# Side-chain swaps in a nanobody against a Eubacteriales glutaredoxin

The target is a glutaredoxin from Eubacteriales.

Target sequence: MEIILFEYPGCPYCRQAERIIKQLKEEHPEYQNIEITVIDEVEHPEIADQYQYYYTPCFFKDRTKLYEADPSWSEGEVKEKLNRMFQELAK

Starting nanobody, numbered sequentially along the chain: EVQLVESGGGLVQPGGSLRLSCAASGFTIDIYIMAWFRQAPGKEREGVSGIDTRDGNTYYADSVKGRFTISSDNAKNTVYLQMNSLRPEDTAVYYCARPKRYIFDLLNPEYMSYWGKGTLVTVSS

Folding the sequences together gives this model.
């Protein structure tokens, strides 16, 4: 199973999601087998341009968008939505 | 096709004012980052001001804070730069730009994917 994450190092929402994903994987052993391929969209625009998204972090499974950040979300909302994504991927 | 067309440049005396317009076509501006850059002769292109048209937040280079105001009119699909208290060092070609995707650093020209052709502003006696 290949999950692609588009991000870049200076993105504060990306760093927030990174912390939350660590928490979720610690809380849910079934999530630990989910491998995520991280692509820096600034370093690899030629790959990022093949996908349709605007905000980072943005997760895809193959070509299907699973999650796209929204600047209006609280940290709790981000955790809830990321948990839903991981629940679906763990099925 | 994405197009950005700047207008409103010209010759103005020091201390004067000028209003630049950026008419956008091929997309609606109401969910995008839009920014103004400038390039003086012999210098690198630098960020001037940016606006997140979704929430209206604005950003300014230190050299123009308090003198320049960026705004948008989403109904006219246009971004403006009101330039007050102009100085000779503001002389440059001014460019409207947007990135392909949202980026945190609005004033970095390396992140912009679409550019207008520019409008010349000359501040001189």
């Amino acid at each position: 199973m290949e999950i692609i994450l588009f991000e870049y190092p200076g993105c504060p929402y990306c760093r927030q999601a990174e912390r939350i994903i660590k928490q979720l994987k610690e809380e849910h052993p079934e999530y630990q087998n989910i491998e995520i391929t991280v692509i820096d969209e600034v370093e690899h625009p030629e790959i990022a341009d093949q996908y349709q998204y605007y905000y980072t972090p943005c997760f895809f499974k193959d070509r299907t968008k699973l999650y796209e950040a929204d600047p209006s979300w609280s940290e709790g909302e981000v955790k809830e939505k990321l948990n839903r994504m991981f629940q679906e991927l763990a099925k | 096709e994405v197009q950005l067309v700047e207008s409103g440049g010209g010759l103005v005396q020091p201390g004067g004012s000028l209003r630049l317009s950026c008419a956008a076509s091929g997309f609606t501006i109401d969910i995008y980052i839009m920014a103004w850059f400038r390039q003086a002769p012999g210098k690198e292109r630098e960020g001037v001001s940016g606006i997140d048209t979704r929430d209206g937040n604005t950003y300014y280079a230190d050299s123009v804070k308090g003198r320049f105001t960026i705004s948008s009119d989403n109904a006219k699909n246009t971004v403006y730069l009101q330039m007050n208290s102009l100085r000779p060092e503001d002389t440059a070609v001014y460019y409207c730009a947007r990135p392909k995707r949202y980026i945190f650093d609005l004033l970095n020209p390396e992140y912009m994917s679409y550019w207008g052709k520019g409008t010349l502003v000359t501040v001189s006696s």

Every structure and binding outcome here comes from computation, and none has been measured.

## 1. Y32F

The Y32F mutant is compared with its parent, the starting nanobody, and its predicted binding is about the same. The parent has no reliably modelled position on the target. With the hydroxyl removed from this CDR1 residue, F32 rests against target Y54, but that ring contact brings no clear gain. Y32 stays.

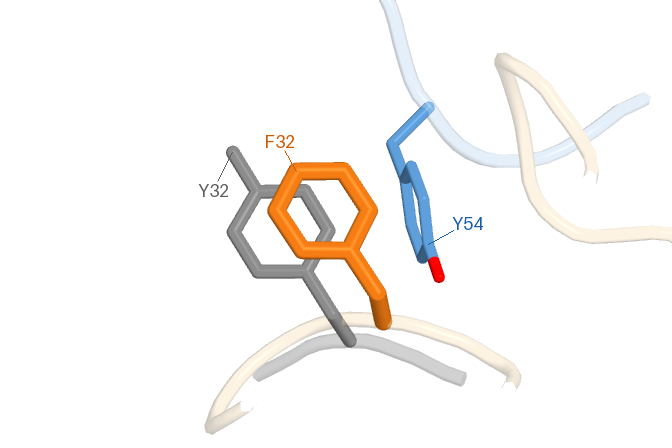
Y32F beside target Y54, with the old side chain in gray, the new one in orange and the target in blue. Each close-up shows one of several predicted models, with close polar atoms joined by dashes; the text counts only contacts that most of the models share.

## 2. Y102N

Between the parent and the Y102N mutant, the better predicted binder is the parent. The swap replaces a CDR3 aromatic ring with a small polar amide. Neither design docks convincingly, so there are no contacts to explain the drop.

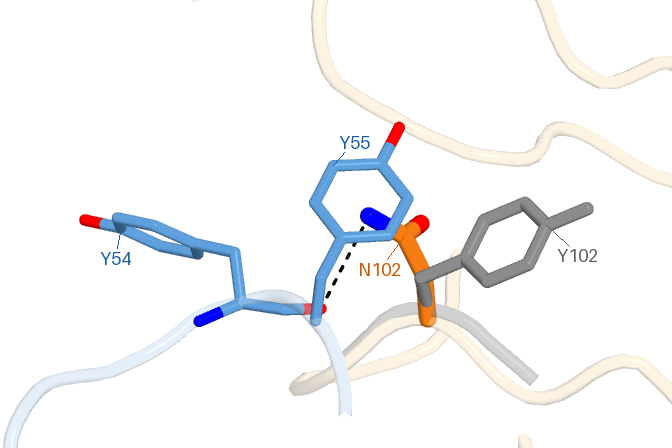
Y102N with target Y54 and Y55.

## 3. I31F and R101Y

The I31F/R101Y mutant is predicted to bind more weakly than the parent. It adds aromatic rings to CDR1 and CDR3 and removes a positive charge. Its placement remains uncertain, and the two effects can't be separated.

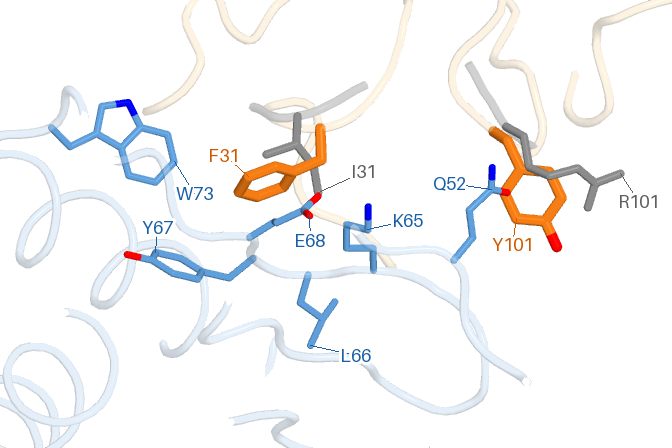
I31F and R101Y near target Q52, K65, L66, Y67, E68 and W73, with the old binder laid onto the new pose.

## 4. R101N

Relative to the parent, R101N diminishes predicted binding. Again there is no dependable pose. This is a single swap, though, so it suggests that arginine's charge or reach is useful here in CDR3.

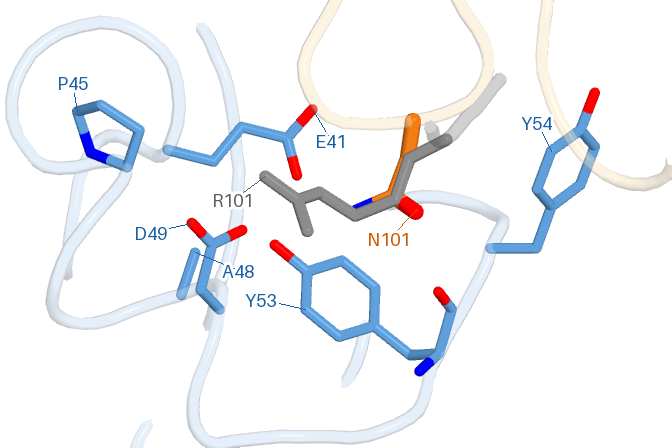
R101N with target E41, P45, A48, D49, Y53 and Y54.

## 5. R101W and F104W

The R101W/F104W mutant is weighed against the parent, and its predicted binding is worse. Two bulky indoles in CDR3 leave the docking unresolved. Losing R101 may be enough to account for this, so it tells us little about W104. The starting nanobody remains the parent.

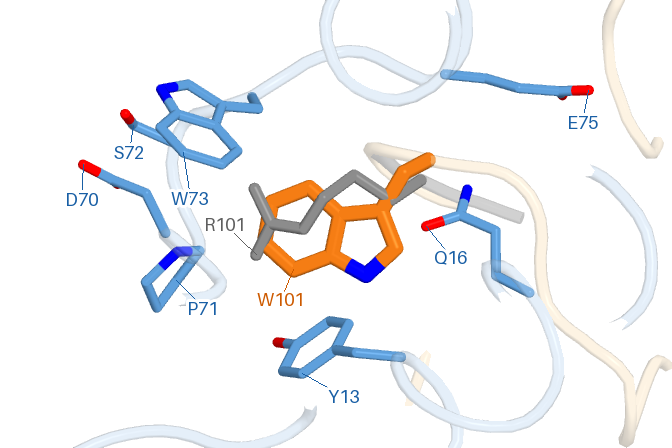
R101W near target Y13, Q16, D70, P71, S72, W73 and E75, with the old binder laid onto the new pose.

## 6. Y102H

Of the parent and the Y102H mutant, the mutant is the better predicted binder. The nanobody now takes up a defined pose, with H102 lying against target Y54 and Y55 and its backbone hydrogen bonding to the backbone of Y54.

That bond doesn't use the side chain, so histidine probably helps through fit. It offers the target tyrosines a flat ring, which asparagine lacks, while taking less room than tyrosine. Y102H is carried forward.

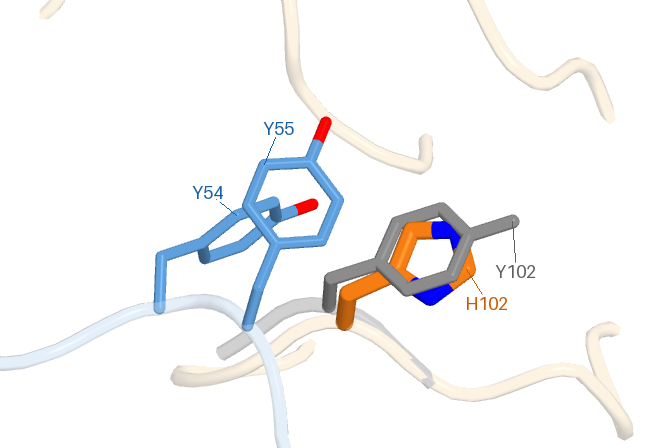
Y102H with target Y54 and Y55.

## 7. H102W and I103R

Set against the new parent, the H102W/I103R mutant is a weaker predicted binder. Locally, both swaps look attractive. W102 keeps the histidine's contacts and also reaches target Y13. Where I103 only grazes target Y8, R103 leans on it and forms a salt bridge with target E41. Binder Y111 also gains contact with Y8.

Elsewhere, binder I33 loses its backbone hydrogen bond to target Y54, binder R54 leaves target P71, and binder F104 leaves target Y13. The larger side chains may gain their contacts at their neighbours' expense, though neither can be blamed individually. Both are dropped.

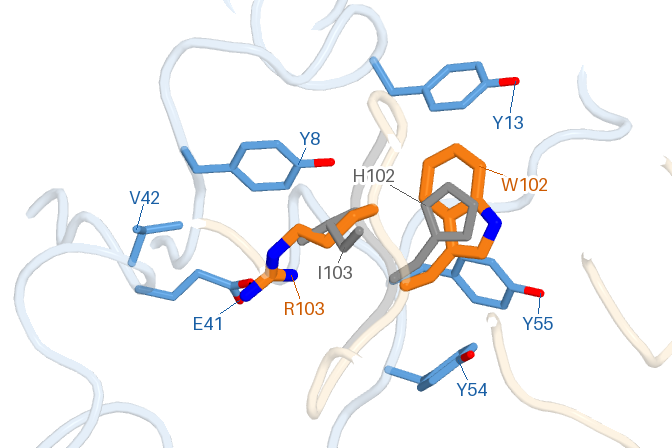
H102W and I103R with target Y8, Y13, E41, V42, Y54 and Y55.

## 8. I33P and K100R

Judged against the parent, I33P with K100R improves predicted binding. In CDR3, K100 lies against target D49 and forms a salt bridge with it. R100 keeps the bridge and rests on target P45. In CDR1, I33 has a backbone hydrogen bond to target Y54, whereas P33, which has no backbone NH, only brushes that residue.

The pose also shifts. Binder I31 gains a backbone hydrogen bond to target Y54, and binder F104 meets target Y55. Binder R54 gives up target P71 and a salt bridge to D70, settling on Y54, while binder Y32 largely withdraws from it. Arginine's reach or proline's rigidity could favor this arrangement, but neither is tested alone. Both swaps are kept.

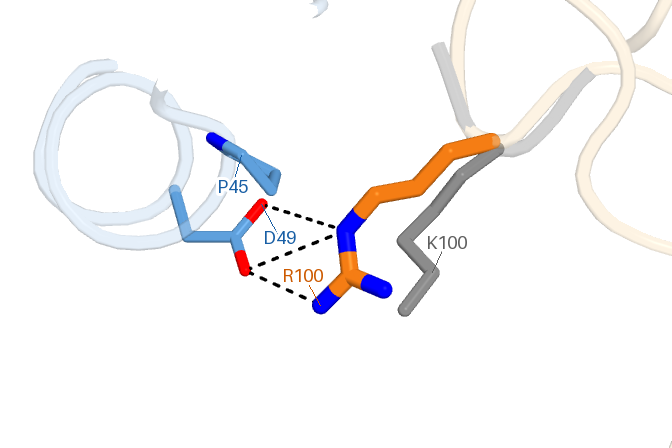
K100R with target P45 and D49, with the old binder laid onto the new pose.

## 9. I103L

The I103L mutant is compared with the parent, and its predicted binding is far worse. I103 sits against target Y8, but with leucine the nanobody can no longer be placed reliably.

The side chains are isomers, so greasiness alone evidently isn't enough. Isoleucine's branch next to the backbone may help shape CDR3, a feature the earlier R103 also lacks. The contacts don't explain so large a loss. I103 stays.

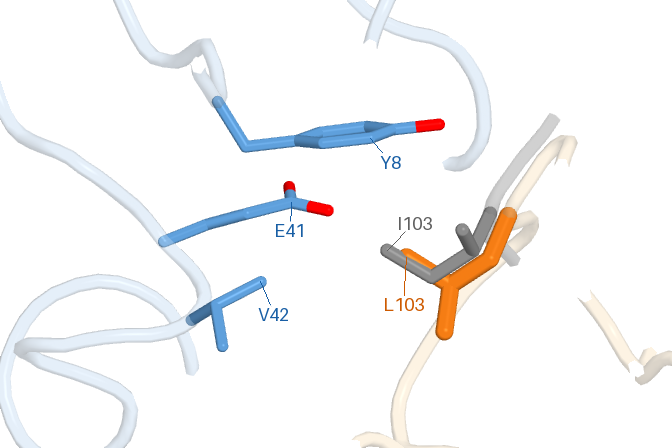
I103L with target Y8, E41 and V42.

## 10. F104W

Between the parent and the F104W mutant, the predictions favor the mutant. F104 already lies against target C11, P12 and Y13, in the active-site motif, as well as Y55 and P71, and its backbone hydrogen bonds to Y8. W104 keeps all of this, adds packing against Y8, and hydrogen bonds to both the backbone and side chain of target T56. The indole seems to fill the site better while supplying an NH that phenylalanine lacks.

In CDR2, binder D52 now touches and hydrogen bonds to target Y54, and binder D55 hydrogen bonds to target Y55. Hydrogen bonds from binder I31 to Y54 and from binder Y111 to the target G10 backbone are lost.

The same swap was part of a weaker mutant in trial 5, which lacked R101 and had a different parent. This time it is carried forward.

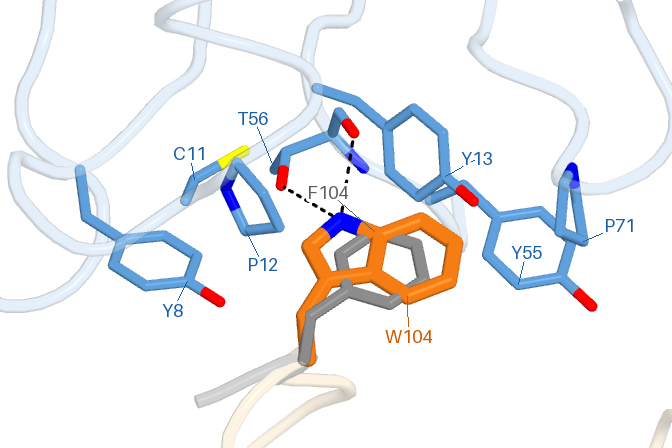
F104W with target Y8, C11, P12, Y13, Y55, T56 and P71.

## 11. D52I and R101Y

The D52I/R101Y mutant is expected to bind far more weakly than the parent. Isoleucine can't make D52's hydrogen bond to target Y54. R101 lies along target E41 and A48 and forms a salt bridge with D49, which neutral tyrosine can't replace. The mutant has no trustworthy pose, and either swap could be responsible.

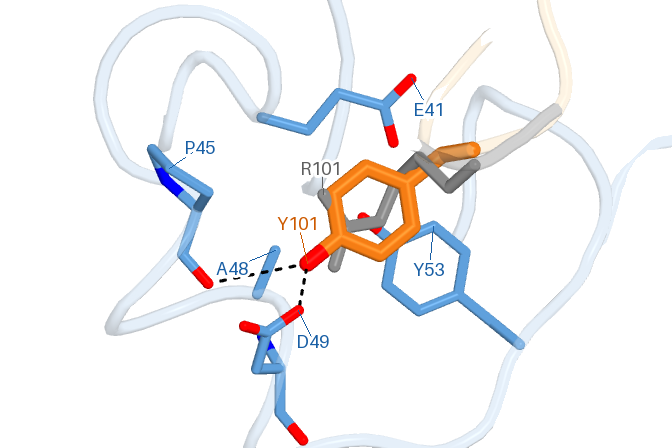
R101Y with target E41, P45, A48, D49 and Y53.

## 12. R100E

Relative to the parent, R100E sharply reduces predicted binding. R100 rests on target P45 and pairs with D49, and with glutamate the defined pose disappears. The likely reason is that a salt bridge becomes a repulsion between two acids. That fits both lysine and arginine being able to pair with D49 from here.

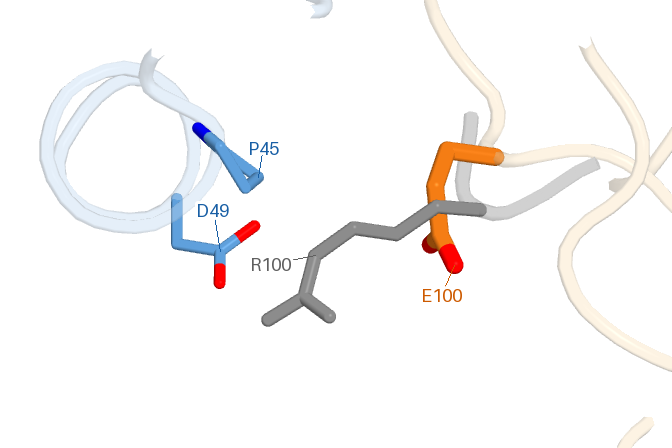
R100E with target P45 and D49, with the mutant laid onto the earlier design's pose.

## 13. I31T

The I31T mutant is compared with the parent, and its predicted binding is essentially unchanged. Both isoleucine and the smaller, polar threonine only skim target Y54, so this side chain appears to contribute little. Binder R54 picks up contact with target Y55 without a clear benefit. The parent keeps I31.

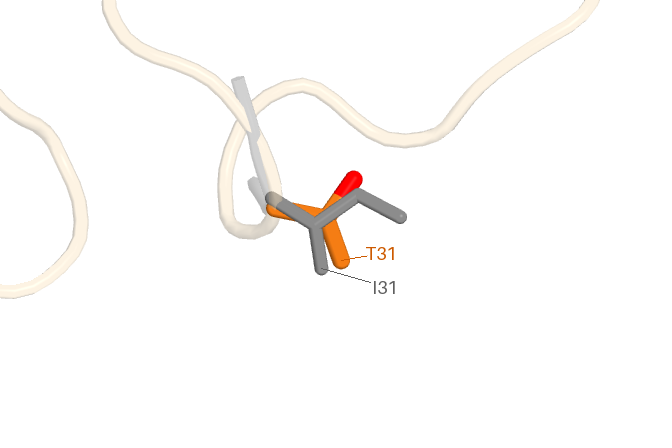
I31T, with no target residue close enough to be drawn.

## 14. R101Y

Of the parent and the R101Y mutant, the parent is by far the better predicted binder. The salt bridge to target D49 and the contacts with E41 and A48 give way to an uncertain pose.

This isolates one half of trial 11. R101Y alone is enough for a large loss, so that trial can't tell us what D52I costs. A long, positive side chain seems to suit this acidic patch much better than a neutral ring.

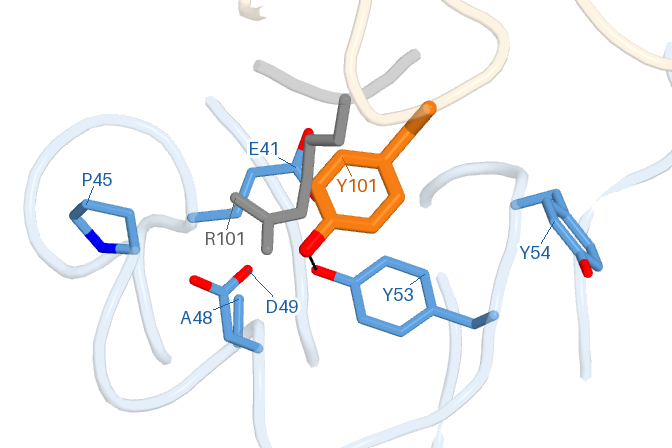
R101Y with target E41, P45, A48, D49, Y53 and Y54.

## 15. Y32W

Set against the parent, the Y32W mutant is a weaker predicted binder. Tyrosine and tryptophan both make only glancing contact with target Y54. Binder R101 gains a salt bridge with target E41, while binder D52 no longer nestles against Y54. The bigger ring may disturb neighbouring loops, though these small changes don't clearly explain the result. Y32 stays.

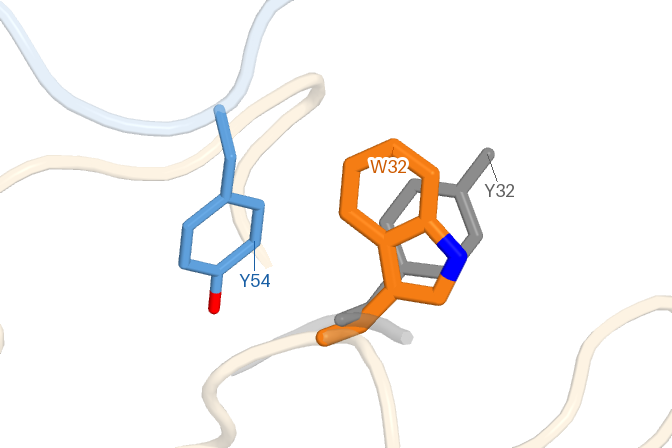
Y32W with target Y54.

## 16. H102M and W104D

Judged against the parent, H102M with W104D greatly diminishes predicted binding, and no credible pose remains. Methionine replaces the ring lying on target Y54 and Y55 with a flexible chain. Aspartate puts a small, charged group where W104 covers the largely nonpolar surface around target C11, P12, Y13 and P71. Losing the indole is a plausible main cause, but the pair doesn't establish that.

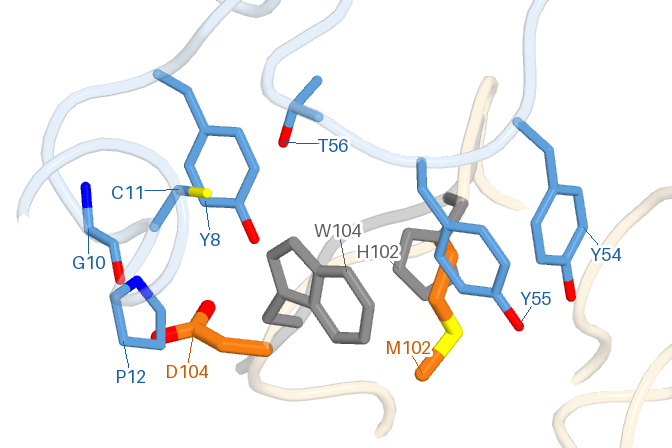
H102M and W104D with target Y8, G10, C11, P12, Y54, Y55 and T56.

## 17. R54Y and R101N

The R54Y/R101N mutant is weighed against the parent, and its predicted binding is far worse. In the parent, binder R54 rests on target Y54 and R101 pairs with target D49. The mutant can't be docked with any certainty. Asparagine is short and neutral, and it also lowers predicted binding alone in trial 4, so it may explain the loss. The effect of R54Y remains unknown.

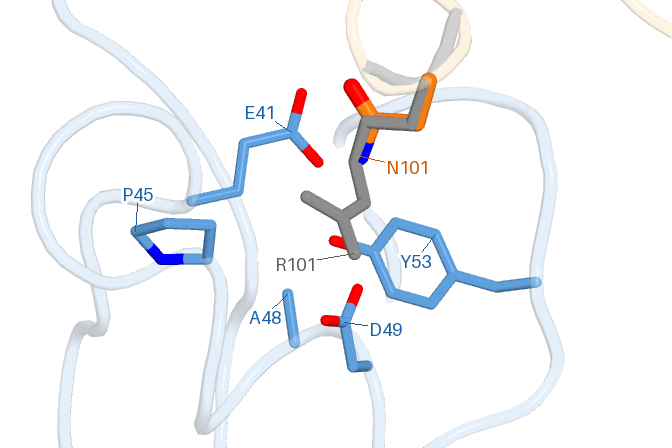
R101N with target E41, P45, A48, D49 and Y53, with the mutant laid onto the earlier design's pose.

## The best design and what this target wants

The best design is the trial 10 mutant, carrying I33P, K100R, Y102H and F104W. It is predicted to bind far better than the start, although its modelled interface is only moderately certain.

Final sequence: EVQLVESGGGLVQPGGSLRLSCAASGFTIDIYPMAWFRQAPGKEREGVSGIDTRDGNTYYADSVKGRFTISSDNAKNTVYLQMNSLRPEDTAVYYCARPRRHIWDLLNPEYMSYWGKGTLVTVSS

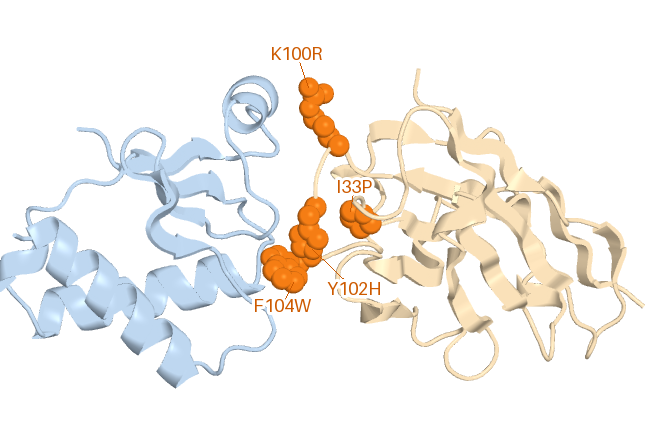
The final complex, with the target in pale blue, the binder in pale orange and side chains that differ from the start as orange spheres.

The predictions favor an interface carried by CDR3 positions 100 to 104. Positions 100 and 101 want long, positive side chains facing target D49, with arginine at both in the best design. Position 102 prefers a compact histidine ring against target Y54 and Y55, and 103 prefers isoleucine against Y8. Position 104 favors tryptophan, which covers the active-site surface and hydrogen bonds to T56.

Around that core, binder D52 and D55 hydrogen bond to target Y54 and Y55, binder R54 leans on Y54, and binder Y111 lies against target Y8 and V42. None of these is tested alone. CDR1 makes little direct contact and tolerates threonine at 31, while P33 is supported only together with R100.

The predictions argue against an acid at 100, neutral replacements at 101, leucine at 103 and tryptophan at 32. Enlarging 102 and 103 together, or giving up the rings at 102 and 104 together, also fares poorly. They favor keeping the charge pairing and close fit of CDR3 over adding bulk just to make new contacts.